A glutamate on a helix of the target, a DUF1127 domain-containing protein from Alphaproteobacteria, was the landmark of this site: three consecutive CDR3 residues of the starting nanobody converged on it.

Target sequence: MATSIDTRRSAAAVLGEDLSAAVYAAMQRIANYRTYRRTVNELSQLSTHDLADLGLHRSEILRVAHETVYGHRS

Starting nanobody (VHH): DVQLVESGGGLVQPGGSLRLSCAASGFVNSILTMGWFRQAPGKEREFIGAILGIGGKTYYAVSEKGRFTISRDNSKNTLYLQMNSLRPEDTAVYYCAALGSILVERIEGGEADYWGQGTLVTVSS

Co-folded model of the target and the binder:
Amino acid sequence: MATSIDTRRSAAAVLGEDLSAAVYAAMQRIANYRTYRRTVNELSQLSTHDLADLGLHRSEILRVAHETVYGHRS
Amino acid sequence: DVQLVESGGGLVQPGGSLRLSCAASGFVNSILTMGWFRQAPGKEREFIGAILGIGGKTYYAVSEKGRFTISRDNSKNTLYLQMNSLRPEDTAVYYCAALGSILVERIEGGEADYWGQGTLVTVSS
Repeated sequence: MATSIDTRRSAAAVLGEDLSAAVYAAMQRIANYRTYRRTVNELSQLSTHDLADLGLHRSEILRVAHETVYGHRS
Repeated sequence: DVQLVESGGGLVQPGGSLRLSCAASGFVNSILTMGWFRQAPGKEREFIGAILGIGGKTYYAVSEKGRFTISRDNSKNTLYLQMNSLRPEDTAVYYCAALGSILVERIEGGEADYWGQGTLVTVSS
């Protein structure tokens, strides 16, 4: 009984690659959100003087944290 | 996961200058503070300085003020260390470090979430 080797990729292998990319993207989104929340929390605990040393007013904390983690947004 | 790769090390004459680079890749948005350390043979790792991702403020070890400058290129997630007036005692392996916190005292104390493998700088005539 002879068995030939099929060089074509299976549907299961292609689906596994797509799932792995989706998992990585989800992990990245979660990591970004955790970093954003940590940044907001840490900036919120700074004094007004410490914020001013960074060039920030307390009203800017959420915007700056979001821009820092997710990039610039108009 | 974040990867840091240093480059730019080499042999330089005393009094010379050298610019080190550190390229970050992976989950780079997790990085809020980056810094430079060095370790000379037989000595403990020494903090050189750091730059905060928010506002770009730099912090230097008291002993290194005046000769070294830290900067970054946010578009390429690259940290730089410009070293001037180099002396033989600056010979060391230089490490890039990254931390997911804006609390600079943590990296000044030697804490980091990610480290590069280091680049060797040799200052010799």

Every structure and effect here was computed by a structure prediction model, and none was confirmed by experiment. Numbering runs sequentially along each chain and follows no antibody scheme.

That glutamate, E42, met the binder's S101, I102 and L103. CDR1 lay along the target from Y24 to T35, while CDR2 covered target L43, L54, V64 and T68. Each mutant was made from the parent sequence, meaning the best design up to that point.

F27I/L52W changed the binder's F27, which rested on target Y24, M27 and Q28, and its L52, which rested on target L54. The variant was a drop, predicted to bind far worse. It could not be placed reliably on the target, and the loss could not be assigned to either substitution.

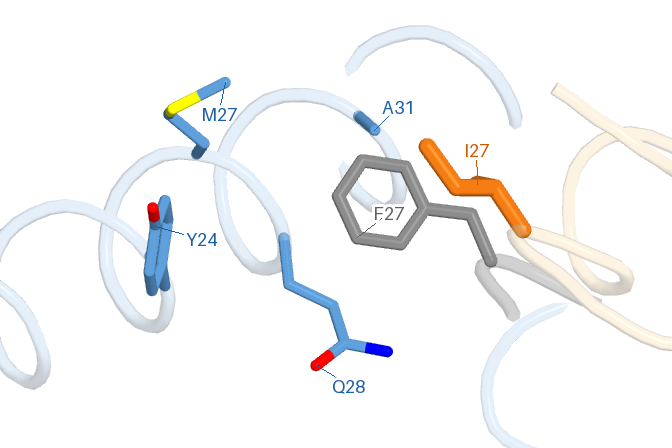
F27I beside target Y24, M27, Q28 and A31, with the old side chain gray, the new one orange and target residues blue. In every panel, a dashed line is a polar contact in that particular model; the description keeps to bonds found in a majority of the models.

N29D replaced a CDR1 asparagine that lay against target V69 and hydrogen-bonded to its backbone. Versus the parent sequence, it was predicted to bind worse. D29 only grazed V69, and binder F27 and L52 lost target M27 and L54, respectively. Aspartate lacks the amide's hydrogen-bond donor, which may have loosened the loop.

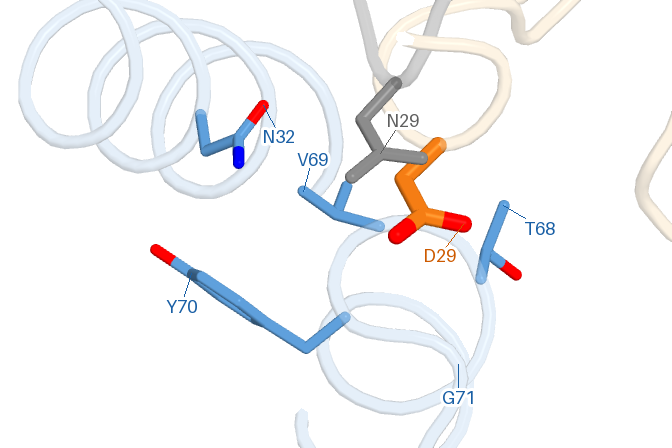
N29D near target N32, T68, V69 and Y70.

S30W enlarged a CDR1 serine that just brushed target T35. With it applied, predicted binding was reduced. The tryptophan reached target A31 and hydrogen-bonded to N32, but binder F27 lost target M27, so the new contacts may have come at a neighbor's expense.

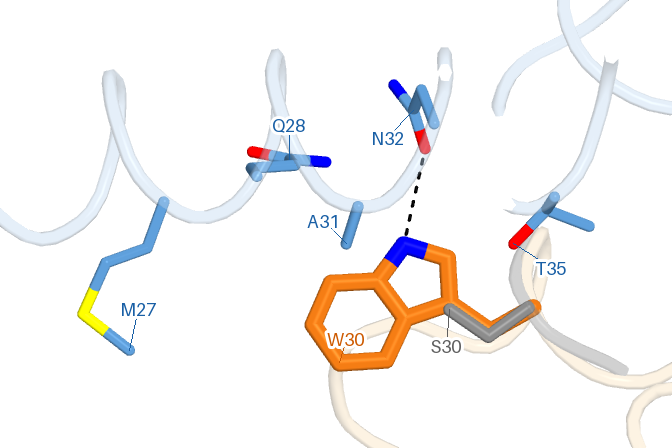
S30W with target M27, Q28, A31, N32 and T35.

I102G/L103N altered two CDR3 residues lying against target E42. I102 also touched target L43 and bonded to E42 through its backbone. The model indicated that binding should weaken greatly, and it offered no dependable arrangement of the complex. Removing two hydrophobic side chains probably cost too much buried surface.

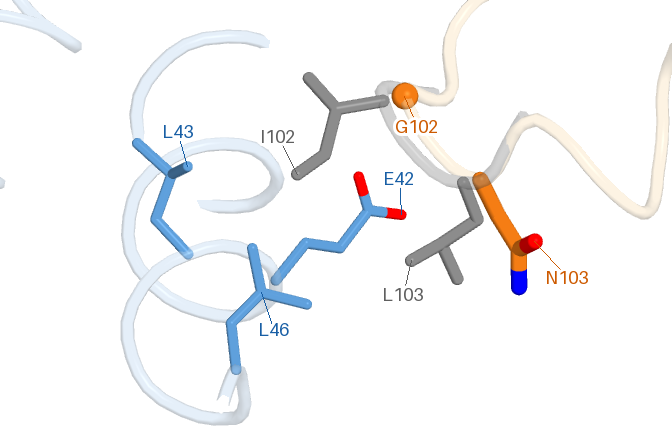
I102G/L103N laid onto the earlier design's pose, with target E42, L43 and L46.

G55R gave a side chain to a CDR2 glycine that skimmed target L54. This variant was a keeper, predicted to bind better, and became the parent sequence. R55 formed a salt bridge with target E60 and a hydrogen bond to the backbone of target G55. These apparently outweighed the like charge of nearby target R63.

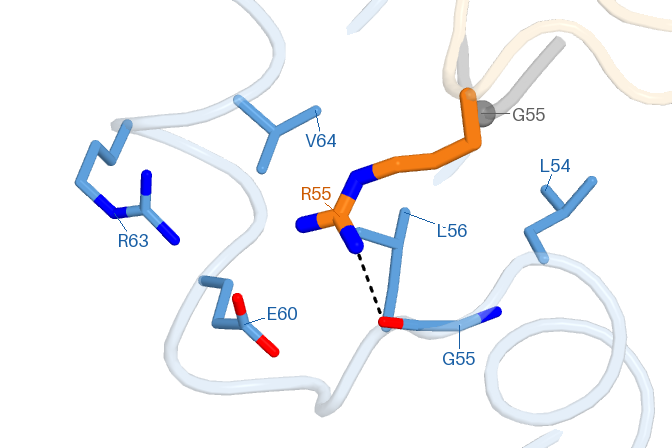
G55R among target L54, G55, E60 and R63.

G26D changed a CDR1 glycine in faint contact with target Y24 and Q28. Against the parent sequence, its modelled binding was worse. The aspartate found no lasting partner, and binder F27 lost target M27. Glycine may have allowed a backbone shape that seated the adjacent ring.

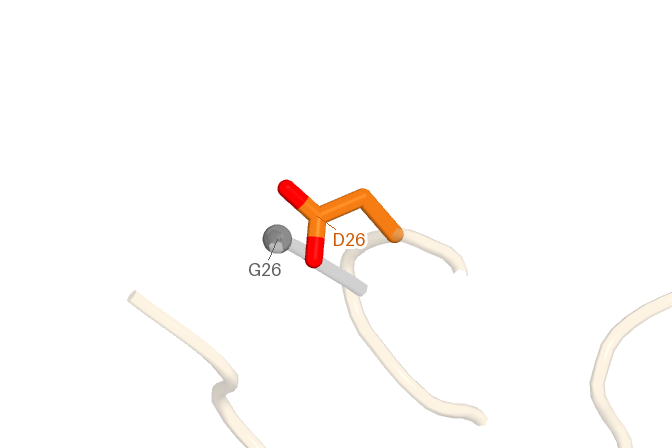
G26D with the old binder laid onto the new pose and no target residue close enough to draw.

F27W/I102Y put larger aromatics at binder F27, then touching target Y24, M27, Q28 and A31, and at I102, on target E42 and L43. With both applied, predicted binding fell sharply. No trustworthy pose emerged, so contacts could not explain the loss.

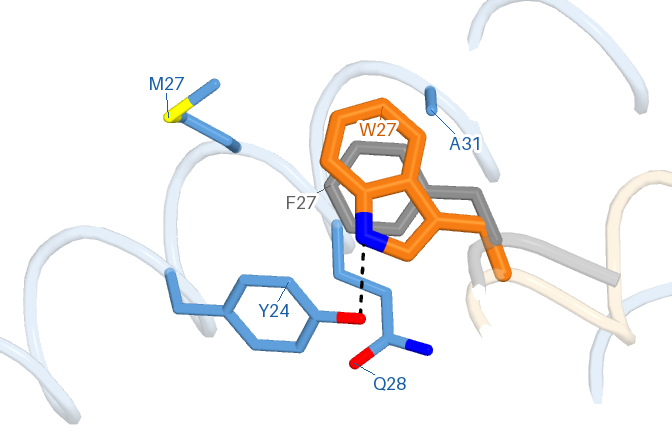
F27W with target Y24, M27, Q28 and A31.

I102Y alone replaced the same isoleucine on target E42 and L43. Binding was expected to weaken greatly, so this substitution was enough for a large loss. The tyrosine kept L43 and reached target T39 and T68, hydrogen-bonding to the latter, but gave up E42. Binder I54 also lost target L43 and T68. Despite gains elsewhere, the ring seemed to intrude on space that CDR2 had filled.

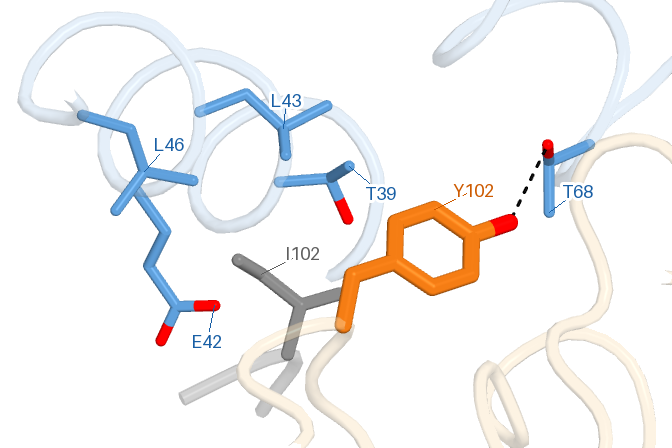
I102Y among target T39, E42, L43, L46 and T68.

L52F swapped the CDR2 leucine on target L54 for an aromatic. It was a drop, with weaker predicted binding. The phenylalanine hardly met L54, although binder K57 gained a bond to the backbone of target D53. Leucine's shape probably suited this small hydrophobic contact better than a flat ring.

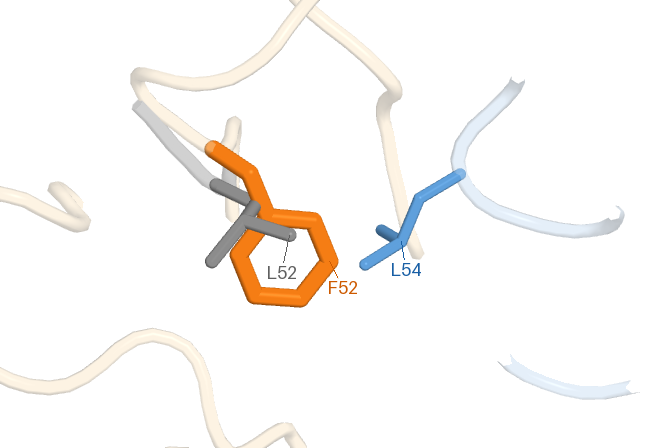
L52F beside target L54.

L32F changed the CDR1 leucine resting on target T35. Compared with the parent sequence, it was computed to bind worse. The ring settled on target T39 and T68 instead, which suggested that the longer reach did not repay the loss of T35.

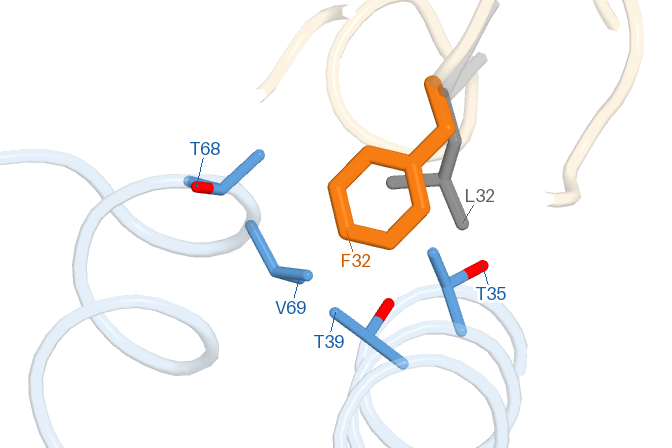
L32F with target T35, T39, T68 and V69.

S101R replaced the CDR3 serine that hydrogen-bonded to target E42. With it in place, modelled binding was reduced. R101 made a salt bridge to E42 but pressed against the positive target R38, and binder R106 lost its own bridge to E42. The mutant likely traded one ion pair for another while adding repulsion.

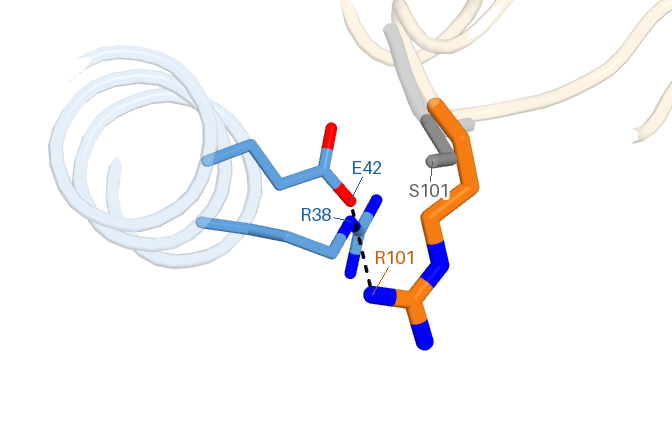
S101R with target R38 and E42.

G26A added just a methyl group to the binder glycine near target Y24 and Q28. The prediction was that binding should weaken. Alanine made no stable contact, and binder F27 came away from target Y24 and M27. As with G26D, this pointed to a need for glycine's backbone freedom.

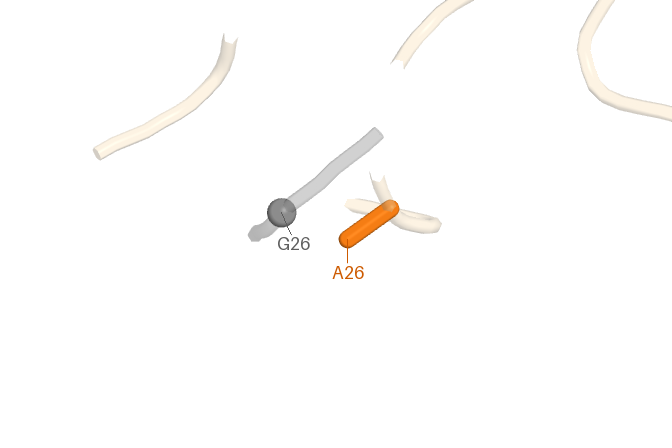
G26A with the old binder laid onto the new pose and no target residue within drawing range.

F27L exchanged the binder ring on target Y24, M27, Q28 and A31 for an aliphatic side chain. The predicted result was no real gain or loss, and the parent sequence stayed. Leucine retained M27 and Q28, so covering those two may have mattered more than aromaticity.

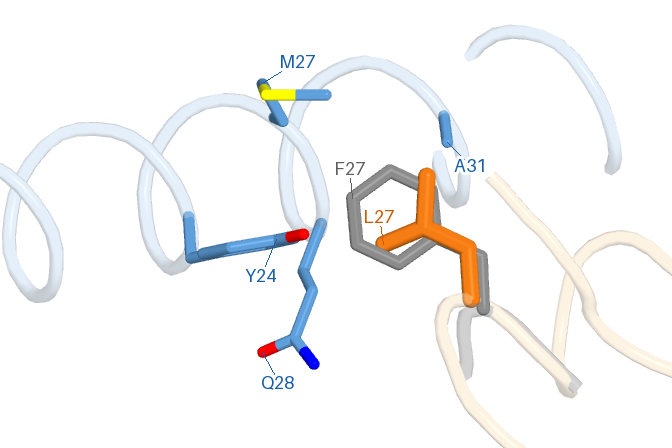
F27L against target Y24, M27, Q28 and A31.

G53R changed a CDR2 glycine that had no consistent contact with the target. Versus the parent sequence, it was predicted to bind better, and it was carried forward alongside G55R. R53 lay against target T68 and hydrogen-bonded to its backbone, apparently adding an anchor without displacing another.

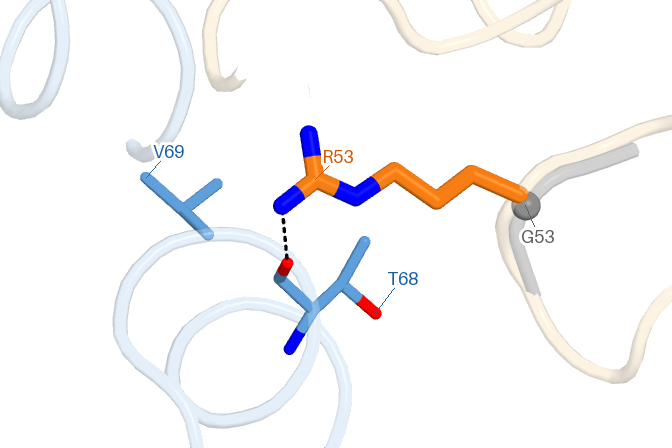
G53R beside target T68 and V69.

S30R put a positive charge at the binder serine bordering target T35. With it applied, predicted binding was roughly maintained, and it was not kept. R30 touched target A31 and binder N29 bonded to target N32, while binder R106 lost its bridge to target E42. These changes may have cancelled out.

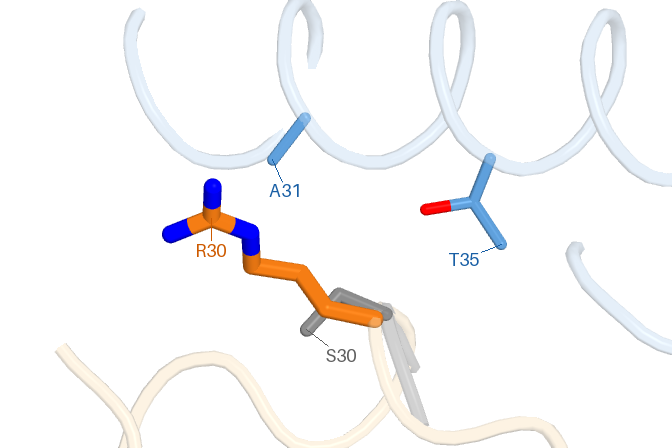
S30R near target A31 and T35.

N29H replaced the CDR1 asparagine, by then only loosely touching target N32, T35 and V69. Binding was expected to weaken with this substitution. Histidine did hydrogen-bond to the V69 backbone, so the contacts left the result unexplained.

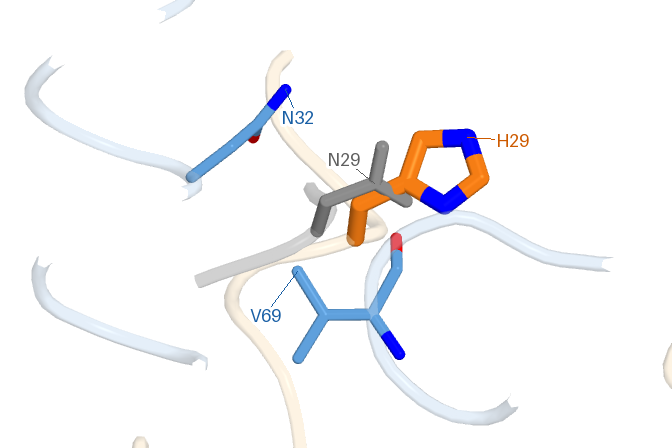
N29H with target N32 and V69.

S30E/L103F changed the binder serine near target T35 and the CDR3 leucine on target E42. The variant was a keeper, with better predicted binding, and became the parent sequence. F103 spread across target E42, Q45 and L46, whereas E30 only brushed target A31, T35 and R38. As with S30R, binder N29 gained a bond to target N32 and binder R106 lost its E42 bridge. The ring's wider coverage was a plausible contributor, but neither substitution was tested alone.

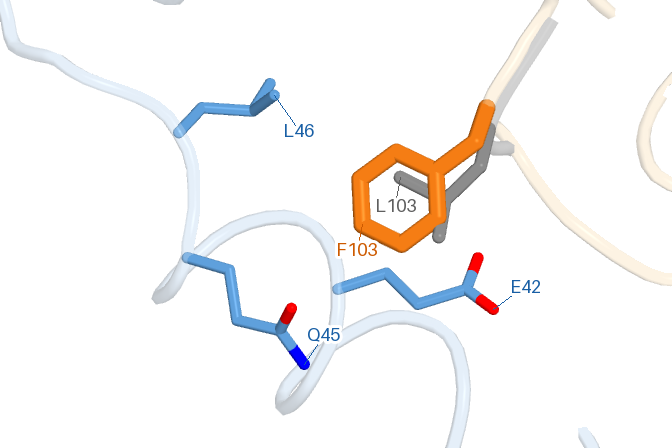
L103F against target E42, Q45 and L46.

K57Y/I102M altered a CDR2 lysine that touched target L54 and bonded to the target D53 backbone, along with the isoleucine on target E42, L43 and L46. Against the parent sequence, it was predicted to bind far worse. Y57 kept L54 but lost the bond, M102 lost L46, and binder L52 left target L54. New contacts with target T35 and T39 evidently did not compensate, though each substitution's share remained unknown.

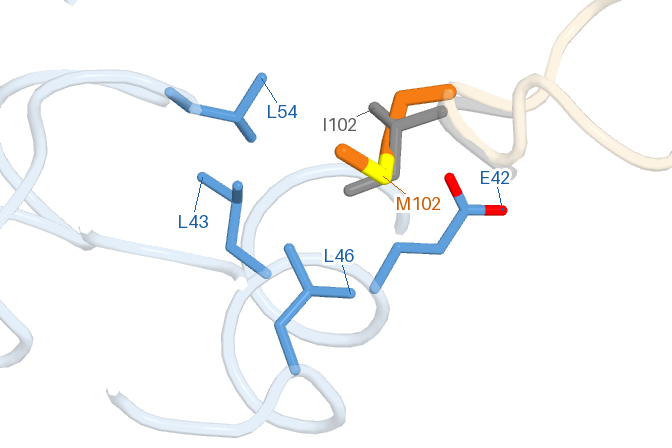
I102M with target E42, L43, L46 and L54.

I102W placed an indole at the binder isoleucine on target E42, L43 and L46. With it applied, computed binding was greatly reduced. W102 kept the backbone bond to E42 but left both leucines for target T39 and T68. Tyrosine had shifted in the same direction, suggesting that large rings fitted the isoleucine's niche poorly even when they made contacts elsewhere.

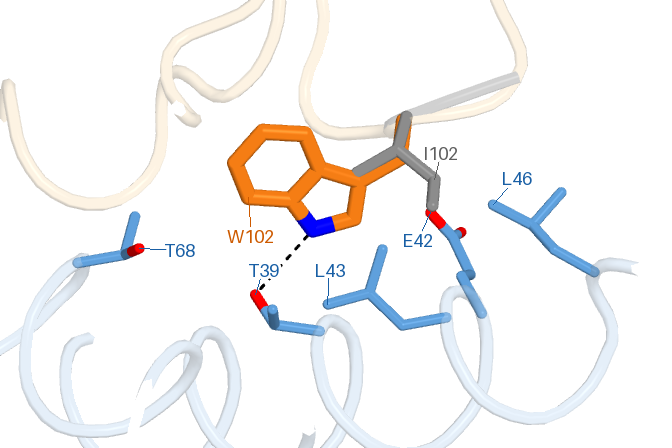
I102W among target T39, E42, L43, L46 and T68.

The best design overall was S30E/G53R/G55R/L103F. It was predicted to bind far better than the start, with moderate confidence in the modelled interface.

Final sequence: DVQLVESGGGLVQPGGSLRLSCAASGFVNEILTMGWFRQAPGKEREFIGAILRIRGKTYYAVSEKGRFTISRDNSKNTLYLQMNSLRPEDTAVYYCAALGSIFVERIEGGEADYWGQGTLVTVSS

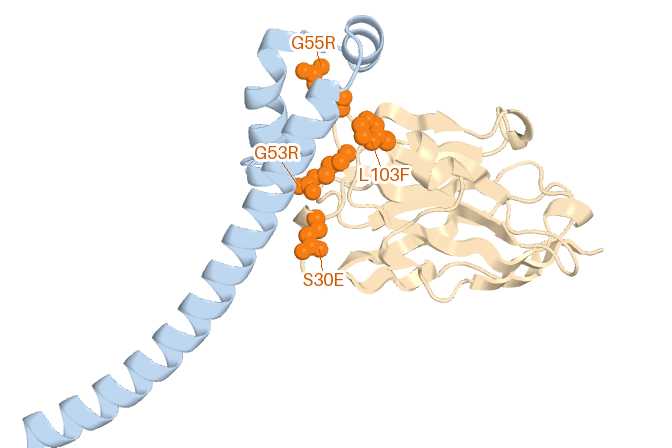
The whole final complex, with the target pale blue, the binder pale orange and side chains that differ from the start as orange spheres.

The predictions favored a CDR3 fitted closely around target E42: a small hydrogen-bonding serine at 101, isoleucine at 102 against target L43 and L46, and phenylalanine at 103, at least when paired with E30. The backbone of binder G100 added a bond to target R38.

In CDR2, they favored an aliphatic core of L52 and I54, with K57 bonded to the target backbone and arginines replacing the glycines at 53 and 55. R53 still held target T68 in the final model, but R55's bridge to target E60 no longer appeared, so that explanation was less secure. In CDR1, they favored glycine at 26, phenylalanine or leucine at 27 over target M27 and Q28, asparagine at 29 and leucine at 32.

The changes to avoid were large aromatics at binder positions 30, 32, 52 and especially 102, stripping the hydrophobic pair at 102 and 103, and arginine at 101 beside target R38. New contacts often failed to improve predicted binding when they displaced existing ones.